# Nanobody design against ribosomal protein bS16

Target, bacterial small ribosomal subunit protein bS16: MLKIRLSRAGRKHIPFFHIVLTEHKQSAKHGYIKVLGFYNPITKELKFDEKDAASYIANGAQYSETLVKVLERSKK

Starting nanobody, numbered sequentially along the chain: QLQLVESGGGLVQAGGSLRLSCTASGSPDVMGWFRQGPGKEREFVAVILRRLDVEYYVDSVKGRFTISRDNAKNTLYLQMNSLKSEDTAVYYCAARRSLTSPNRYWGKGTRVTVSS

Backbone model:
Amino acid sequence: MLKIRLSRAGRKHIPFFHIVLTEHKQSAKHGYIKVLGFYNPITKELKFDEKDAASYIANGAQYSETLVKVLERSKK
Amino acid sequence: QLQLVESGGGLVQAGGSLRLSCTASGSPDVMGWFRQGPGKEREFVAVILRRLDVEYYVDSVKGRFTISRDNAKNTLYLQMNSLKSEDTAVYYCAARRSLTSPNRYWGKGTRVTVSS
């Protein structure tokens, strides 16, 4: 099962997130299938590949609730 | 349990138009259309994400197809214009309760045949 979620990145003490497509498995596997964008919670800068994400969403990938809230806020 | 019922399929000449409908038994946040042509896998056509107020289309139908939704009637539409023979397929309505829900619900499909 695929999921689209925020993944913390960036330097120590500086919050920054990638928006990533991941497999839901519980194994300790590293990483993600691909990066779909990024989000800076300090500046509120958001870049999200909506076209690429839409095909995954239509095919059953889940957004995390946190990501949905970030996306909703960006549309105001 | 979410039920989806499609209608509006039929035979149409190339260049023509059809409007498909899909009525849902509830009020899902995510609704969309898929299609399966002869000898092909089911493919994404279009989706509406109600919570985010956005619509997305596969490239091959952009500018020709319009997805829309009547929330009061829980009905999803697909307006198909400038139809081509490669649009021939069984069209399926699909829905999910929310963007965070894993379950997809499917209709039984409605056949669209585009003759040259």
């Amino acid at each position: 099962m695929l999921k689209i979620r925020l993944s913390r990145a960036g330097r120590k003490h500086i919050p920054f997130f990638h928006i990533v497509l991941t497999e839901h498995k519980q194994s300790a596997k590293h990483g993600y299938i691909k990066v779909l964008g990024f989000y800076n919670p300090i500046t509120k800068e958001l870049k999200f590949d909506e076209k690429d994400a839409a095909s995954y969403i239509a095919n059953g990938a889940q957004y995390s609730e946190t990501l949905v809230k970030v996306l909703e806020r960006s549309k105001k | 349990q979410l039920q989806l019922v499609e209608s509006g399929g039929g035979l149409v000449q190339a260049g023509g138009s059809l409007r498909l409908s899909c009525t849902a038994s509830g009020s899902p946040d995510v609704m969309g259309w898929f299609r399966q042509g002869p000898g092909k896998e089911r493919e994404f056509v279009a989706v509406i994400l109600r919570r985010l107020d956005v619509e997305y289309y596969v490239d091959s139908v952009k500018g020709r197809f319009t997805i829309s939704r009547d929330n009061a009637k829980n009905t999803l539409y697909l307006q198909m214009n400038s139809l081509k023979s490669e649009d021939t397929a069984v069209y399926y309505c699909a829905a999910r309760r929310s963007l965070t829900s894993p379950n997809r619900y499917w209709g039984k499909g409605t056949r669209v045949t585009v003759s040259s």

All structures and outcomes below were predicted computationally, and none was verified by experiment.

1. R50I improved the modelled interface, and this candidate became the template for further changes. Neither arginine nor isoleucine at this CDR2 position kept a contact with the target, so the benefit was probably indirect. Binder Leu49 now packed against target Ala54 and Ile57, and binder Val54 traded target Lys75 for Glu50. Binder Phe34 and Leu52 lost touch with target Ala58 and Glu72, respectively.

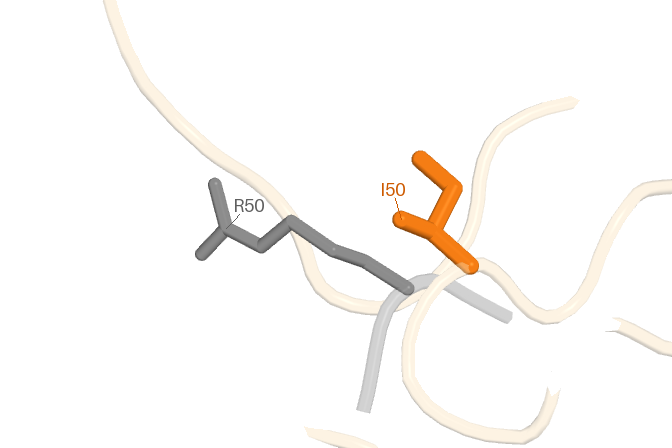
R50I, with the old side chain gray and the new one orange; target residues, blue in close-ups, are too distant to appear here. Dashes in these pictures mark polar contacts in a single prediction; the discussion ignores those that don't recur across predictions.

2. E55I left the score essentially level and was not kept. Binder Glu55 had only grazed target Lys51, and isoleucine found no lasting partner, suggesting that those opposite charges contributed little.

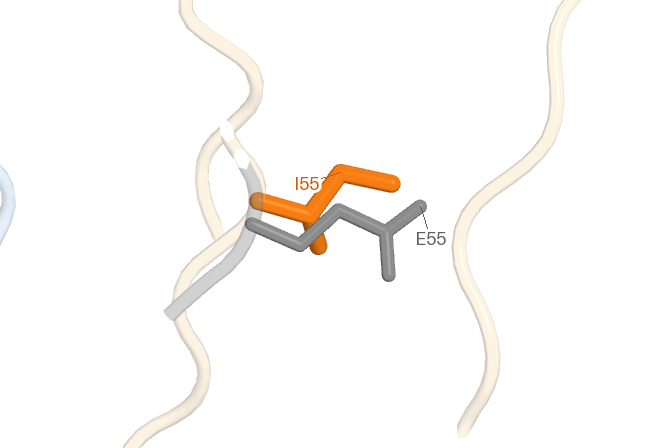
E55I, with no target residue near enough to draw.

3. With L49Y, the modelled interface deteriorated sharply. Binder Leu49 had rested against Ala54 and Ile57, a nonpolar patch on a target helix. The tyrosine candidate could not be placed reliably on the target, leaving no new contacts to read. A larger, rigid ring may not have fitted where leucine did.

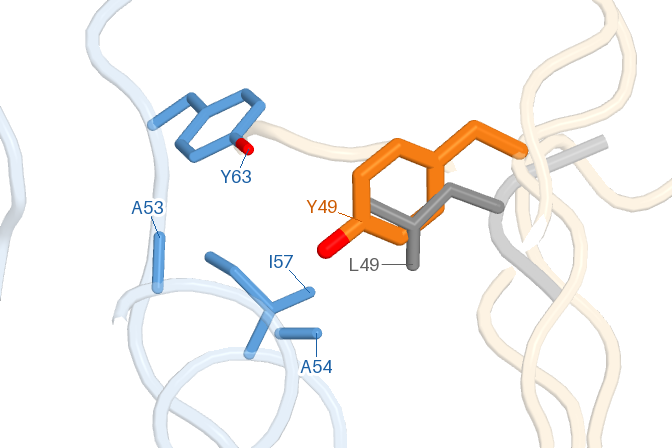
L49Y beside target Ala53, Ala54, Ile57 and Tyr63.

4. L99D was expected to reduce affinity greatly. In the template, CDR3 residue Leu99 made a backbone-to-backbone hydrogen bond with target Tyr63 and packed against both that residue and target Val68. Aspartate gave no dependable binding arrangement, plausibly because burying a charge against this hydrophobic surface is costly.

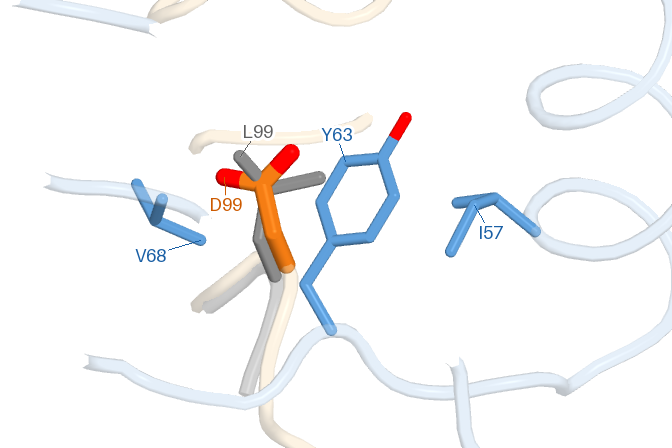
L99D with target Ile57, Tyr63 and Val68.

5. The S101P candidate was far inferior by the score. Binder Ser101 had only brushed target Gln62, yet with proline the nanobody's position on the target became uncertain. Proline restricts the backbone and removes its amide hydrogen, so it may have distorted the loop that presents binder Leu99.

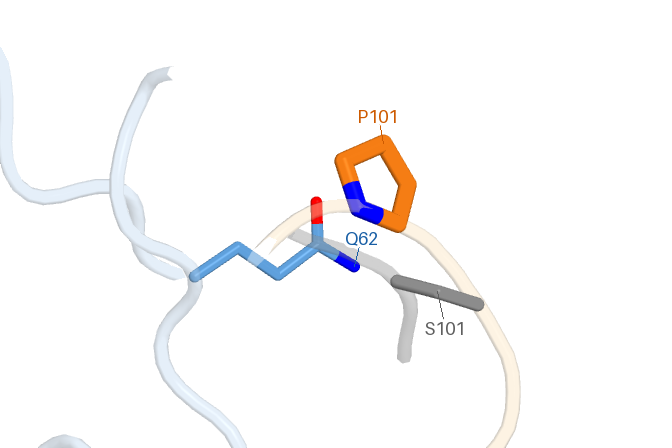
S101P next to target Gln62.

6. R104Y was expected neither to help nor to hurt, and the template stayed. Like arginine, tyrosine at this CDR3 position hydrogen-bonded to the backbone of target Ala58. It also packed against that residue, with no evident benefit.

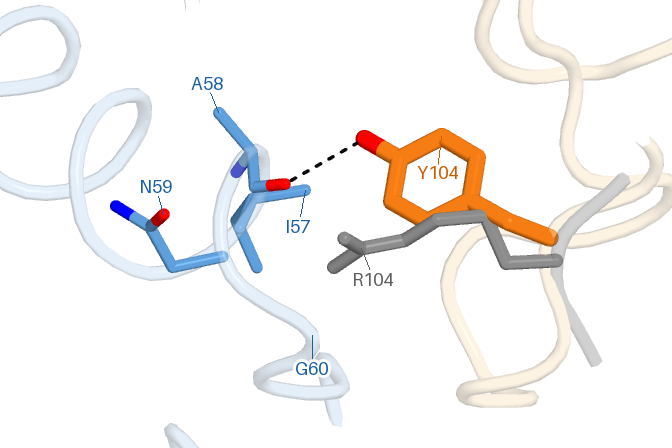
R104Y near target Ile57, Ala58, Asn59 and Gly60.

7. The Y56G candidate was superior by the score, and the template now carried R50I/Y56G. Binder Tyr56, on the strand following the CDR2 loop, had lain against target Lys51, Ala54 and Ser55, whereas glycine only skimmed the first two. However, binder framework residue Phe34 regained target Ala58, and binder Phe44 picked up target Ser55. Removing the bulky ring may have let the target helix settle against these phenylalanines.

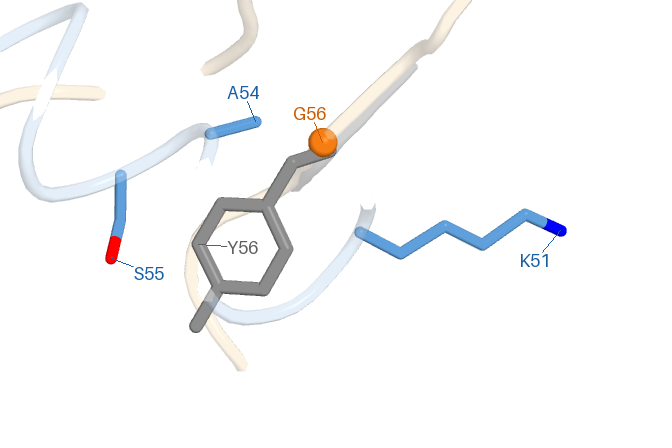
Y56G opposite target Lys51, Ala54 and Ser55.

8. V30Q was expected to hurt. Binder Val30, in CDR1, had lightly touched target Ile57. Glutamine made only glancing contact with target Ile57 and Ala58, while binder Phe34 lost its packing on the latter. The longer polar side chain may have disturbed this nonpolar patch without earning a hydrogen bond.

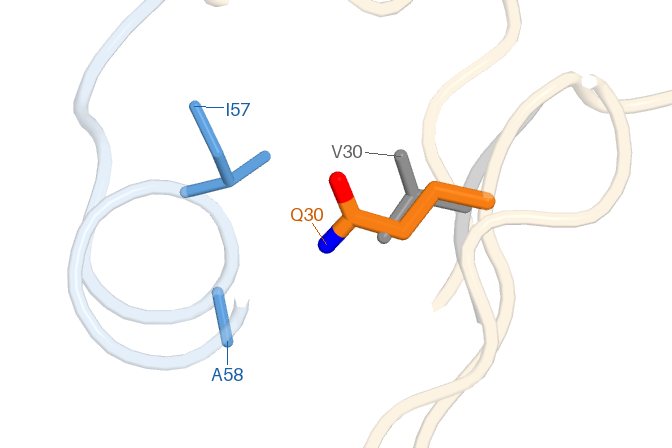
V30Q with target Ile57 and Ala58.

9. R104S made no appreciable difference to the score and was not adopted. Serine gave up the hydrogen bond from binder Arg104 to the backbone of target Ala58 and formed nothing stable in its place. That bond therefore appeared dispensable.

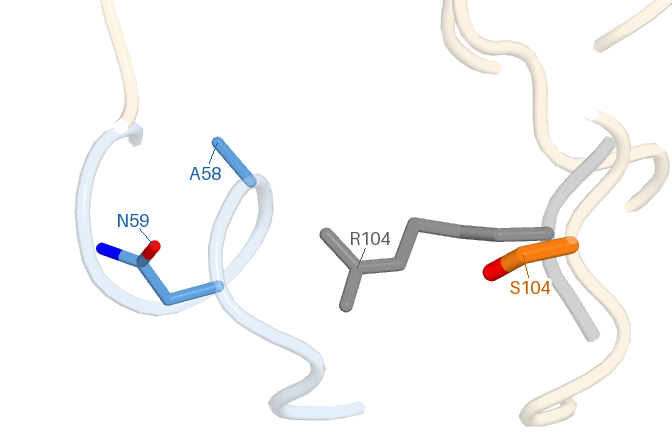
R104S near target Ala58 and Asn59.

10. L52M caused a large deterioration in the modelled interface. Binder Leu52, in CDR2, had packed against target Tyr63, Leu71 and Lys75, with a backbone hydrogen bond to Lys75. Methionine touched target Val68, Leu71 and Lys75 but lacked that bond and the Tyr63 contact. Binder Arg51 also stopped packing against target Val68 and Glu72. New contacts from binder Val30 to target Ile57 and from binder Leu49 to target Tyr63 did not compensate. The longer, unbranched side chain may have shifted the loop.

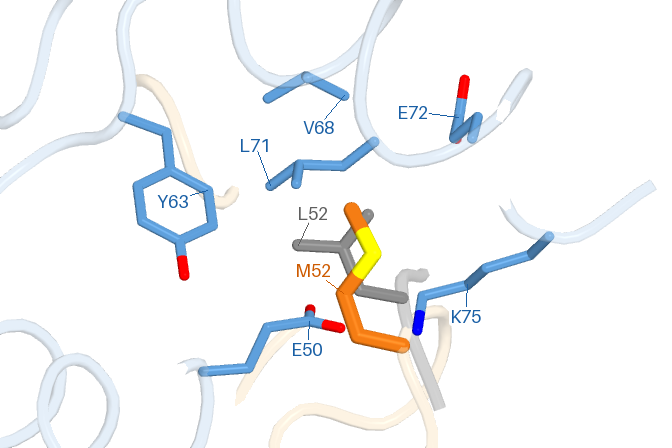
L52M among target Glu50, Tyr63, Val68, Leu71, Glu72 and Lys75.

11. L99Y was expected to reduce affinity. Tyrosine preserved leucine's backbone bond with target Tyr63 and its packing against target Tyr63 and Val68. Elsewhere, binder Leu52 gained target Glu72, but binder Phe34 lost target Ala58, and binder Arg51 no longer lay against target Val68 and Glu72. The ring seemed to be accommodated at the expense of surrounding contacts.

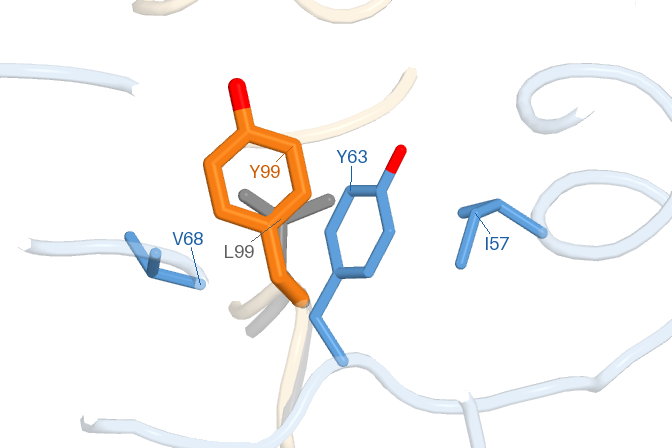
L99Y beside target Ile57, Tyr63 and Val68.

12. By the score, L52I was inferior to the template. Isoleucine retained the packing against target Leu71 and the backbone hydrogen bond to target Lys75, and still met target Tyr63, but it no longer packed against the lysine. Since the two side chains are isomers, the site appeared sensitive to shape as well as hydrophobicity.

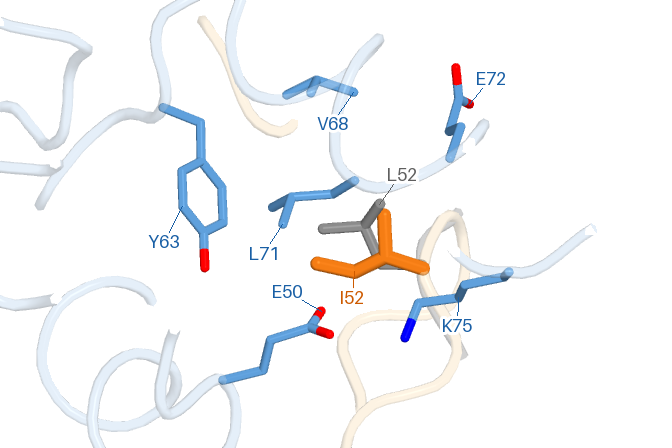
L52I with nearby target residues, including Tyr63, Leu71 and Lys75.

13. E55Q scored about the same as the template, which was retained. Glutamine, like glutamate, scarcely reached target Lys51. Together with E55I, this suggested that the binder needed no negative charge here.

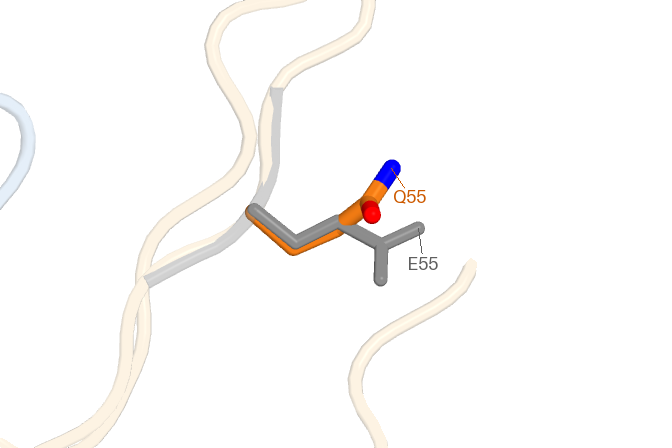
E55Q, with no target residue within drawing range.

14. V54Y was expected to hurt badly. Binder Val54, in CDR2, had sat against target Glu50 and Lys51. Tyrosine packed against target Glu50 and Ala54 and hydrogen-bonded to the backbone of target Lys51. That lysine gained a salt bridge with binder Asp59 but also came near the like charge of binder Lys62, and binder Leu52 lost its packing against target Lys75. The added bulk may have displaced CDR2, outweighing the new polar bonds.

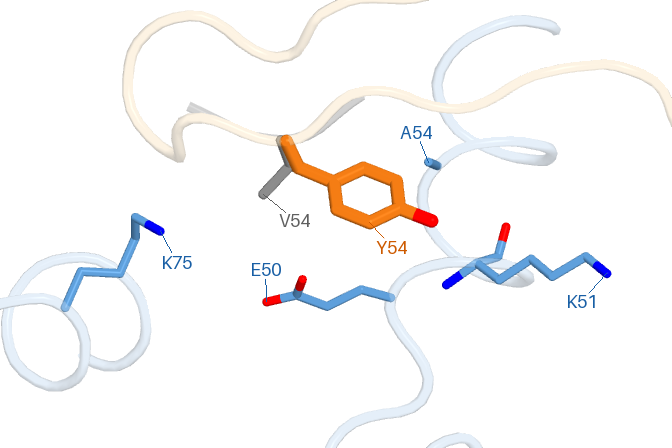
V54Y with target Glu50, Lys51, Ala54 and Lys75.

15. With L52S, the modelled interface deteriorated. Serine hydrogen-bonded to target Glu50 and abandoned leucine's contacts with target Tyr63, Leu71 and Lys75. Binder Leu49 moved from target Ala54 to Glu50, binder Val30 and Leu99 gained target Ile57, and binder Arg51 lost its packing against target Val68 and Glu72. A small polar group presumably could not cover the hydrophobic patch, though the contacts did not explain why it cost less than methionine.

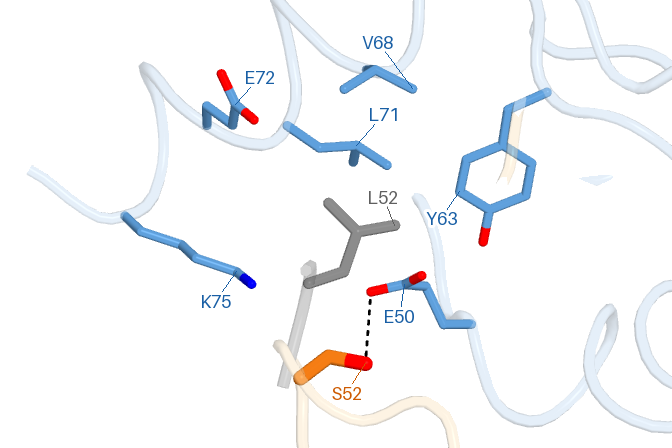
L52S among target Glu50, Tyr63, Val68, Leu71, Glu72 and Lys75.

16. P102N was expected to leave affinity about unchanged and was not carried forward. Asparagine kept this CDR3 proline's contact with target Gln62 and added target Met1, while binder Thr100 lost its hydrogen bond to target Glu65. The gain and loss may have cancelled, or both may have been minor.

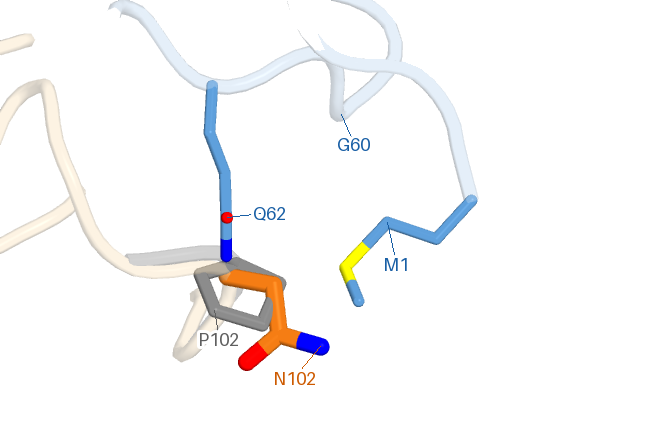
P102N beside target Met1, Gly60 and Gln62.

The best design overall was R50I/Y56G. It was far superior to the starting nanobody by the score, although its interface was predicted with only moderate confidence.

Final sequence: QLQLVESGGGLVQAGGSLRLSCTASGSPDVMGWFRQGPGKEREFVAVILIRLDVEGYVDSVKGRFTISRDNAKNTLYLQMNSLKSEDTAVYYCAARRSLTSPNRYWGKGTRVTVSS

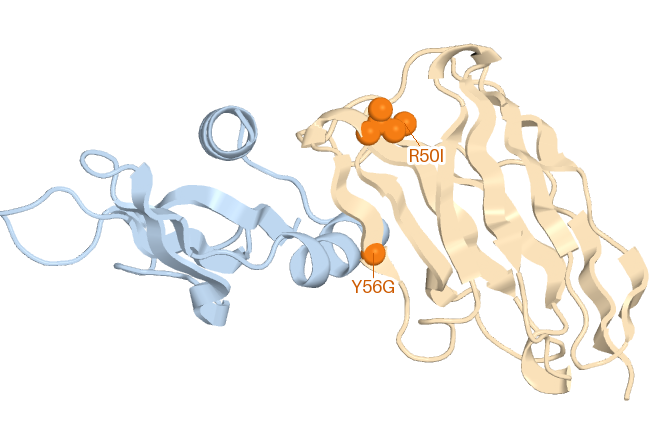
The final complex, with the target pale blue, the binder pale orange and the R50I/Y56G changes marked by orange spheres.

Against this target, the predictions favored closely fitting aliphatic side chains on a largely nonpolar surface. Binder Leu49 covered target Ala54 and Ile57, binder Leu52 met target Tyr63, Leu71 and Lys75, and binder Leu99 lay on target Tyr63 and Val68 while pairing with the target backbone. Binder Val54 fitted against target Glu50 and Lys51. Every replacement tried at these positions was inferior, even the conservative ones at Leu52.

Around them, binder Phe34, Phe44 and Val47 faced the target helix bearing Ala58. Binder Arg51 formed salt bridges with target Glu65 and Glu72, binder Thr100 hydrogen-bonded to target Glu65, and binder Arg96 bonded to the target backbone at Ile57 and Ala61. These residues were never varied, so the case for keeping them rested on modelled contacts alone.

The predictions also preferred isoleucine to arginine at binder position 50 and glycine to tyrosine at 56, both apparently for the packing they allowed elsewhere. Binder positions 55, 102 and 104 tolerated the changes tried without benefiting. The choices disfavored in the binder were tyrosine at 49, 54 or 99, aspartate at 99, polar replacements at 30 or 52, and proline at 101.